The site on this YccV-like domain-containing protein from Caenorhabditis poses a problem of mixed chemistry. Aromatic and aliphatic side chains lie among charged ones, so a binder must cover oily surface without stranding polar groups away from water.

Target sequence: MTPSPRKATDEEAAESKDMEAEMSSEATGAYGMGQYTRQRAPEVQFRVGDVVLHEKYEIRGVIIGWDPHAMAPEDRLKEARKENEHLSTQPNYAILIDTRDRLTPQMSYVVQESLVLDKGTIWHPLLEKFFDGYDEDRQKYVMRPVYKKWYPDD

The starting minibinder, 64 residues with three helices: RNRDGFTEEQIKQLLEQAREIPSPHVRLMMIEVLEEMAKSISSEELKREVEEVKEETKRYLANQ

Here is the predicted structure of the unmutated complex.
């Protein structure tokens, strides 16, 4: 009995979100506000402010945060690991999705392997809440200083 | 108050998206943004909803 292949469409822009929800785990070591800082980890390829393209759904977004590992309940991780154990160990990224790709302002939480760097600006009404502007030379958004407490080395 | 460019309904929708973020770390960061945005809205119900999600997230993090 072979399950039907899933249709890859704009609705599948949240496919990584489903995997993230299934691979989500409780945050470790969170004790008060000082536990919210994310130091760079070697496996994390992208930075807050990077513009990225989701290769499968061809949607663009800007990264506002990340975790070095999937954050999913253990039972969800077991199911995901049956098909690709590598997915549960990848960094995951929160991205603001360009409103030209999604009419309603949206955010998604996606695995690293789905993303590649892209160029150009993003349209999203939350941009000014996270970033001071776009740096053309670096092709990335500049994080507001008030939010550097979360990602001090990005 | 609505001159910040966001309606109460838009903020509520973003709050519901934040609740679905698997990472409590990333979720709390987003909630702090939404809390700041809610200050410019004259809805006490919205402010209470944001605070409730914030406390839920903090409680989850504290139970490590």
């Amino acid at each position: 009995m072979t399950p039907s292949p899933r249709k890859a469409t704009d609705e599948e822009a949240a496919e990584s979100k489903d995997m993230e929800a299934e691979m989500s785990s409780e945050a470790t070591g969170a004790y008060g506000m000082g536990q919210y800082t994310r130091q760079r980890a070697p496996e994390v390829q992208f930075r807050v402010g990077d513009v990225v393209l989701h290769e499968k759904y061809e949607i663009r977004g800007v990264i506002i945060g990340w975790d070095p590992h999937a954050m999913a309940p253990e039972d969800r991780l077991k199911e995901a690991r049956k098909e690709n154990e590598h997915l549960s160990t990848q960094p995951n990224y929160a991205i603001l999705i360009d409103t030209r790709d999604r009419l309603t302002p949206q955010m998604s939480y996606v695995v690293q392997e789905s993303l590649v760097l892209d160029k150009g600006t993003i349209w999203h009404p939350l941009l000014e809440k996270f970033f001071d502007g776009y740096d053309e030379d670096r092709q990335k958004y500049v994080m507001r200083p008030v939010y550097k407490k979360w990602y001090p080395d990005d | 108050r609505n001159r910040d460019g966001f309606t109460e309904e838009q903020i509520k929708q973003l709050l519901e998206q934040a609740r679905e973020i698997p990472s409590p770390h990333v979720r709390l960061m987003m909630i702090e943004v939404l809390e700041e945005m809610a200050k410019s809205i004259s809805s006490e119900e919205l402010k209470r909803e944001v605070e409730e999600v914030k406390e839920e997230t903090k409680r989850y993090l504290a139970n490590q």

Nobody has measured binding here; every structure and outcome is a computed prediction. Each variant is made from the best design so far and compared with it.

## Variant 1: N2P

Problem: What does N2P do in the binder's opening loop?

Solution: The ranking holds steady, and Asn2 stays. Neither asparagine nor proline makes lasting contact with the target.

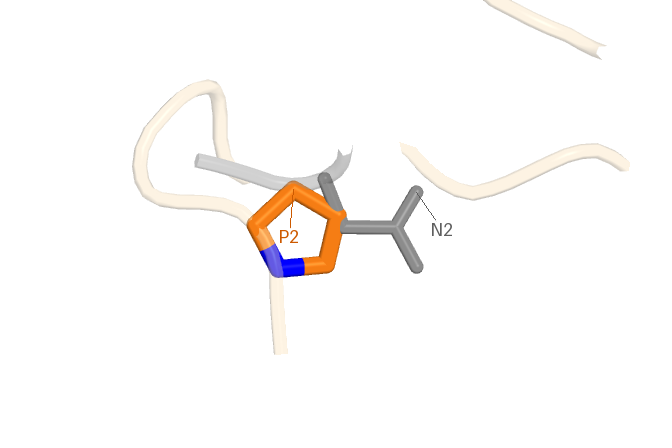
N2P, with no target residue near enough to draw; close-ups show old side chains in gray, new ones in orange and target residues in blue. Here and below, any dashes link polar atoms that lie close in one sampled model; some don't hold up in repeat predictions, and the text doesn't count them.

## Variant 2: D4E, V26A, E36N

Problem: How does the loop replacement D4E fare with V26A and E36N in helix 2?

Solution: The variant ranks lower and is dropped. Positions 4 and 36 lose faint contacts, and Ala26 no longer reaches target Trp66, Asp67 or Tyr109, which valine grazes. Any of these losses may contribute.

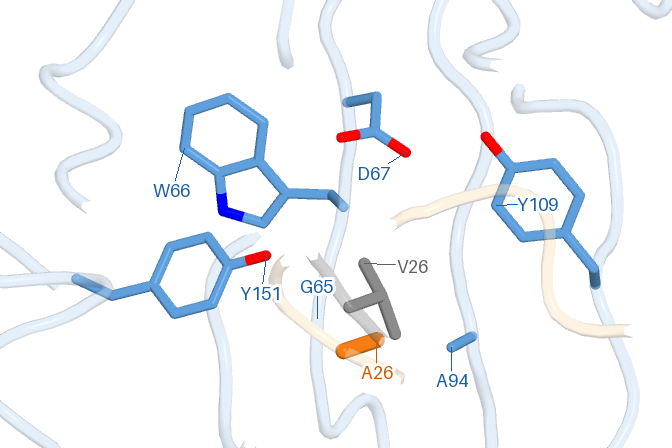
V26A among target residues including Trp66, Ala94 and Tyr109.

## Variant 3: S23D

Problem: What happens with S23D, just before helix 2?

Solution: The calculation strongly disfavors it. Ser23, which stays, hydrogen-bonds to target Asp67 and rests against Met71 and Tyr109. The variant cannot be placed reliably, plausibly because the two aspartates would repel each other.

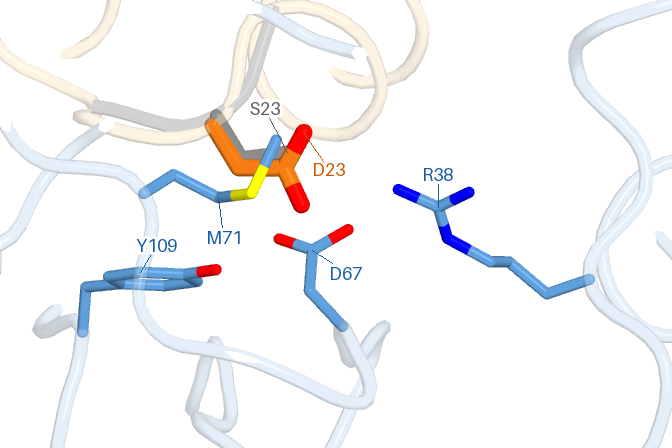
S23D laid onto the earlier pose, near target Arg38, Asp67, Met71 and Tyr109.

## Variant 4: A62V

Problem: Does A62V in helix 3 matter?

Solution: It ranks about level, so Ala62 remains. The pose shifts, but neither side chain steadily engages the target.

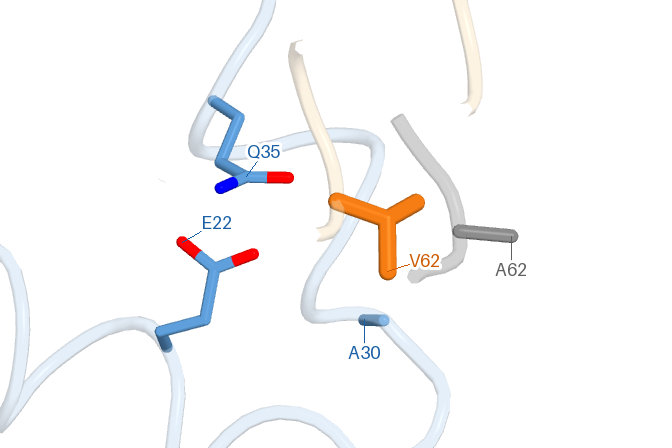
A62V with target Glu22, Ala30 and Gln35.

## Variant 5: L28M

Problem: How does L28M in helix 2 compare?

Solution: The calculation has no real preference, and Leu28 stays. In a shifted pose, methionine keeps target Trp150 and trades Tyr36 for Tyr31, apparently an even exchange of aromatic partners.

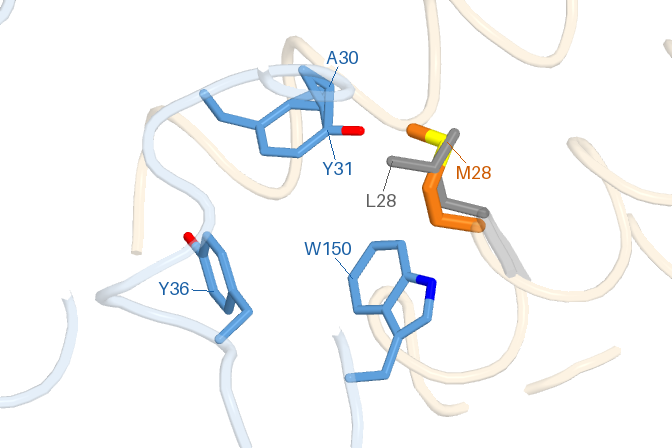
L28M beside target Tyr31, Tyr36 and Trp150.

## Variant 6: V26I

Problem: What comes of V26I in helix 2?

Solution: It is predicted to stabilize the complex and is carried forward. Valine only brushes target Trp66, Asp67, Ala94 and Tyr109, whereas isoleucine settles against all of them. Its extra carbon probably fills spare room.

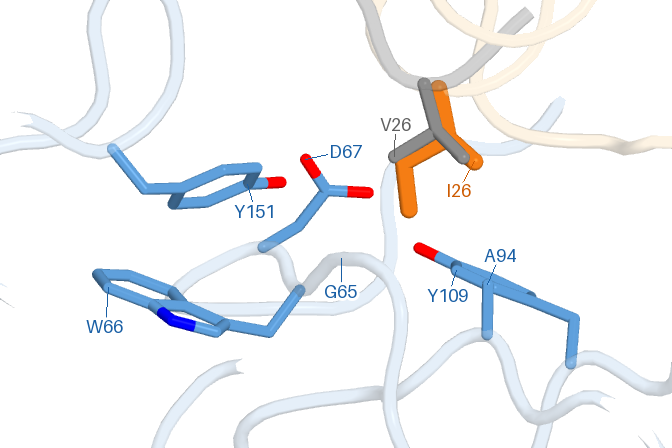
V26I among target residues including Trp66, Asp67, Ala94 and Tyr109.

## Variant 7: E20I, P22Q, E32F

Problem: What if E20I in helix 1 joins P22Q in the next loop and E32F in helix 2?

Solution: The result is far inferior by the score and is discarded. Position 20 loses its backbone hydrogen bond to target Arg76, and Gln22 leaves target Tyr109 for Arg76. Phe32 still meets target Trp150 but cannot form glutamate's salt bridge to Lys149. The pose also moves, so no single cause stands out.

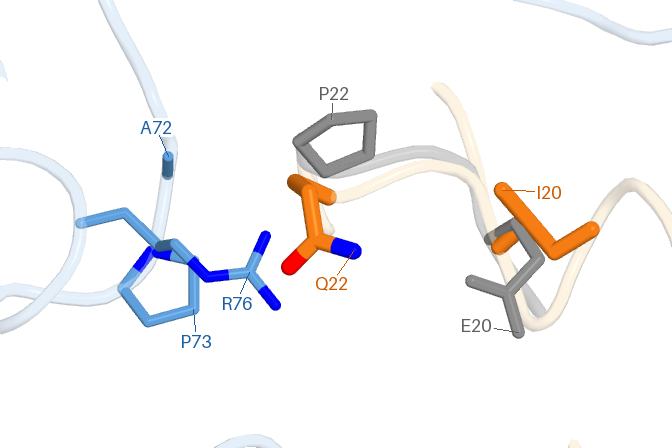
P22Q and E20I near target Ala72, Pro73 and Arg76, with the old binder laid onto the new pose.

## Variant 8: P24V

Problem: What is the effect of P24V at the start of helix 2?

Solution: It ranks lower, so Pro24 remains. Both residues merely skim target Met71, and although the pose shifts, the contacts do not explain the drop.

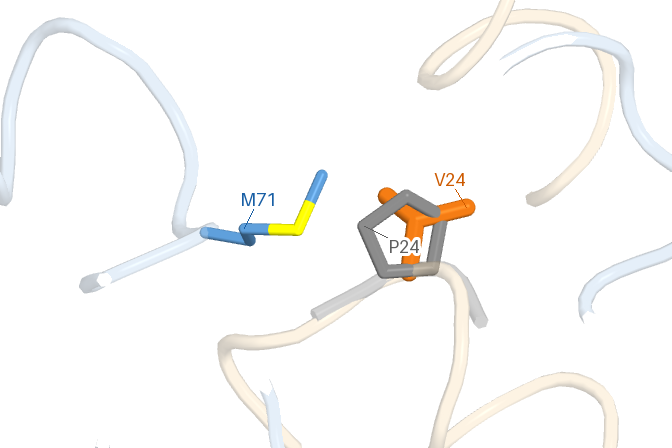
P24V next to target Met71.

## Variant 9: D4S

Problem: Where does D4S, in the opening loop, rank?

Solution: About even, and it is not adopted. Serine gives up Asp4's salt bridge to target Lys129. Such pairs often add little when water can solvate both charges, as may be true here.

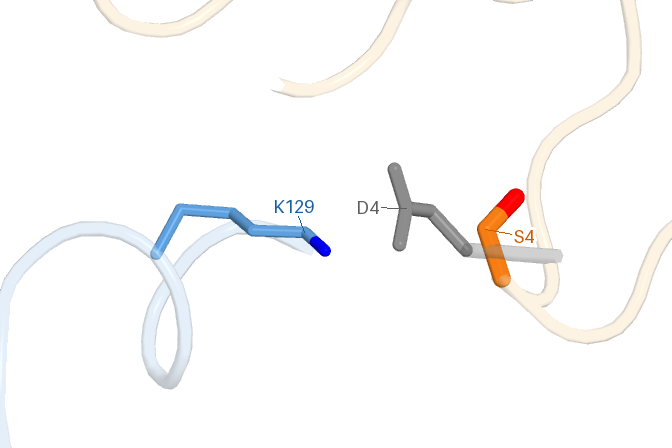
D4S next to target Lys129.

## Variant 10: D4I

Problem: What about a hydrophobic replacement there, D4I?

Solution: Again the ranking hardly moves, and Asp4 stays. Isoleucine forms no persistent contact, further suggesting that the bridge to target Lys129 is dispensable.

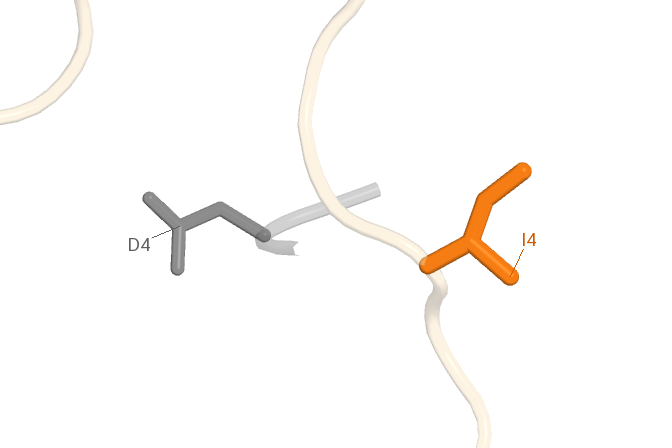
D4I, with the old binder laid onto the new pose and no target residue near enough to draw.

## Variant 11: L14A

Problem: How does L14A in helix 1 fare?

Solution: It roughly ties and is set aside. Alanine only grazes target Leu126, which leucine lies against. Meanwhile, binder Ile26 gains contact with target Gly65, perhaps compensating.

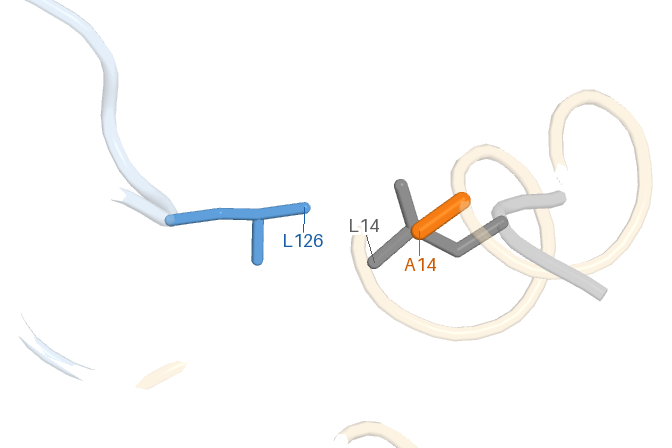
L14A beside target Leu126.

## Variant 12: I26V, M30A, I41M

Problem: What follows from I26V and M30A in helix 2, plus I41M in the loop beyond?

Solution: Together they are predicted to destabilize the complex greatly, and none is kept. Val26 undoes the earlier gain, while Ala30 largely loses methionine's packing against target Met107, Leu126 and Phe130. Position 41 has no steady contact either way, so a hollowed hydrophobic center is the likely cause. Binder Glu32 also loses its salt bridge.

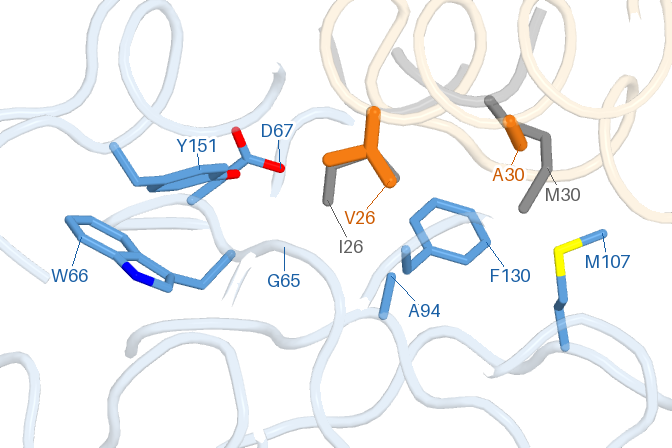
I26V and M30A with target residues including Trp66, Ala94, Met107 and Phe130.

## Variant 13: S23Q, H25I, M30W

Problem: How does the loop replacement S23Q combine with H25I and M30W in helix 2?

Solution: This set ranks far lower and is dropped. Gln23 still hydrogen-bonds to target Asp67 but loses the backbone bond with Met71. Ile25 cannot make histidine's hydrogen bond to the backbone of target Tyr36. Trp30 reaches more of the target, yet the pose shifts and binder Ile26 leaves target Trp66 and Tyr109. Both crowding and lost polar anchors could be responsible.

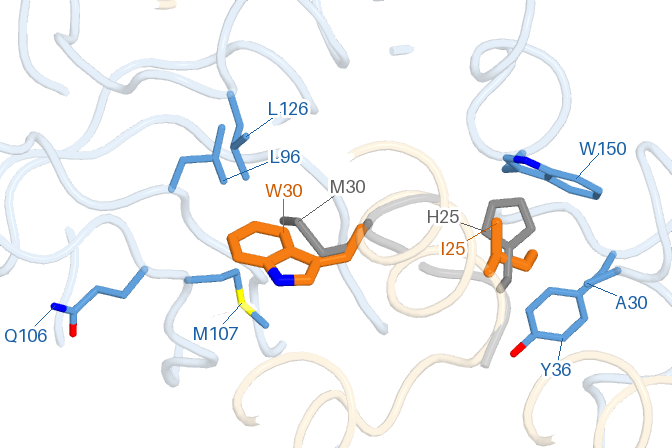
M30W and H25I near target Tyr36, Met107, Leu126 and Trp150, with the old binder laid onto the new pose.

## Variant 14: I21M, M30I, E45S

Problem: What results from I21M in the loop, M30I in helix 2 and E45S in helix 3?

Solution: The calculation favors the trio, which enters the best design so far. Position 21 moves from target Met107 to Ala94 and Tyr109. Ile30 keeps target Met107 and exchanges Leu126 and Phe130 for Ile64, while binder Ile26 gains target Gly65. Position 45 has no lasting contact before or after. A closer hydrophobic fit seems likely, though no replacement is tested alone.

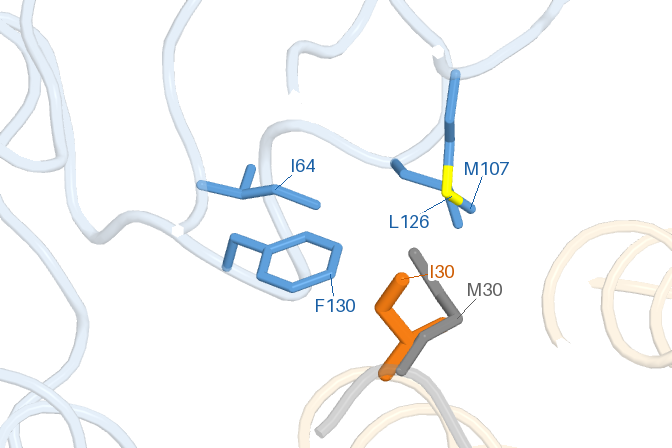
M30I among target Ile64, Met107, Leu126 and Phe130.

## Variant 15: L14Y

Problem: What does L14Y do in helix 1?

Solution: It is superior by the score and is retained. Tyrosine preserves leucine's contact with target Leu126 and adds Pro105, probably helping because aromatic rings sit well against proline. Elsewhere, binder His25 switches its hydrogen bond from the backbone of target Tyr36 to that of Gln35, and binder Leu61 leaves target Tyr36.

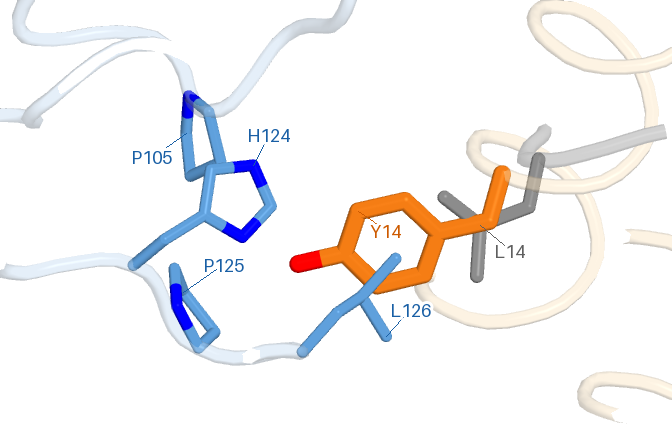
L14Y beside target Pro105, His124, Pro125 and Leu126.

## Variant 16: P22A, P24Y, L61F

Problem: How do P22A and P24Y, around the start of helix 2, fare with L61F in helix 3?

Solution: They are heavily disfavored by the calculation and discarded. Ala22 loses proline's contacts with target Ala72 and Arg76, and Tyr24 still only skims target Met71. Phe61 finds target Tyr31 and Met33, but binder His25 loses its hydrogen bond and Leu28 its aromatic partners. Removing two prolines may also loosen the turn.

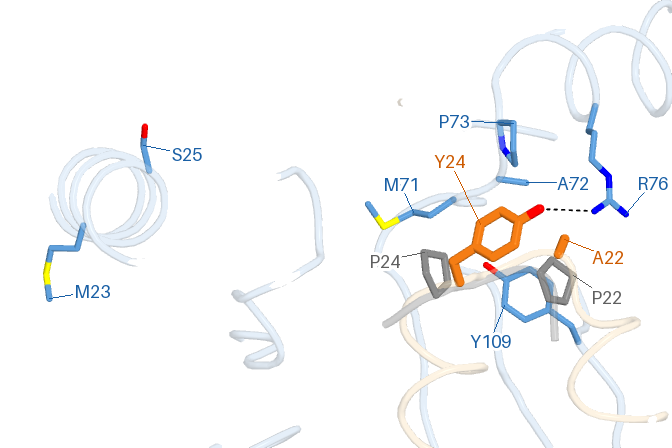
P22A and P24Y with target residues including Met71, Ala72, Arg76 and Tyr109.

## Variant 17: P24N

Problem: How does P24N compare at the start of helix 2?

Solution: The ranking is essentially unchanged, and Pro24 stays. Asparagine loses the faint touch on target Met71, so neither that contact nor the proline ring appears essential.

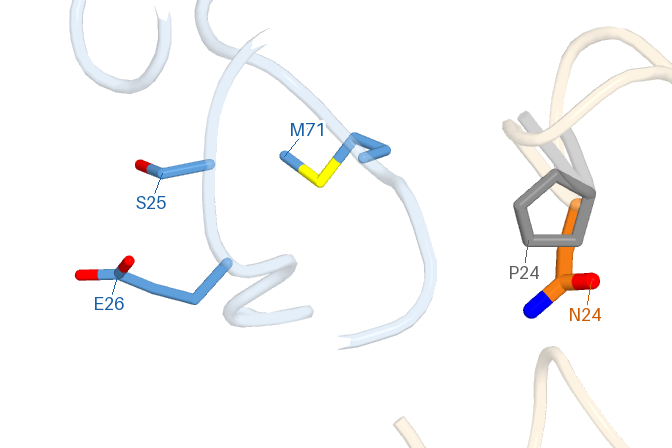
P24N near target Ser25, Glu26 and Met71.

## What this target wants

The best design overall is variant 15, which carries L14Y, I21M, V26I, M30I and E45S. It ranks far higher than the start, with a confidently predicted interface.

Final sequence: RNRDGFTEEQIKQYLEQAREMPSPHIRLMIIEVLEEMAKSISSESLKREVEEVKEETKRYLANQ

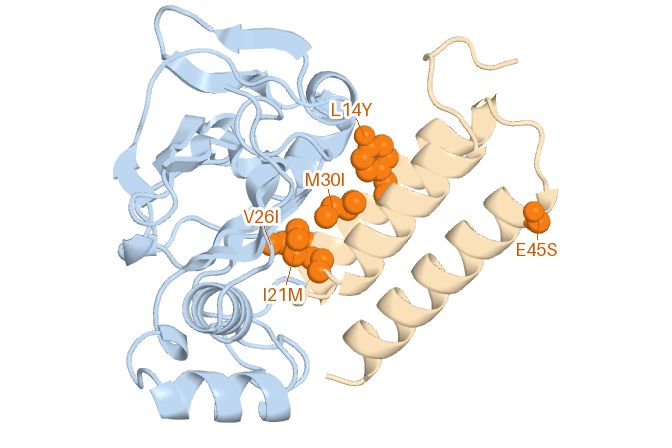
The final complex, with the target pale blue, the binder pale orange and changed side chains as orange spheres.

The predictions favor a closely fitted hydrophobic center. The clearest evidence supports isoleucine at binder position 26, against target Trp66, Ala94 and Tyr109, and tyrosine at 14, against target Pro105 and Leu126. Binder Met21 and Ile30 are favored as part of a group, and position 28 accepts leucine or methionine.

Around that center, the favored designs keep binder Ser23 bonded to target Asp67, His25 bonded to the target backbone, Glu32 paired with target Lys149, and Pro22 in the turn. Of these, only Ser23 is tested alone.

The calculations argue against aspartate at binder position 23, valine at 24, and combinations that shrink 26 and 30 or add bulk while removing polar anchors. The single replacements tried at positions 2, 4 and 62 make little predicted difference.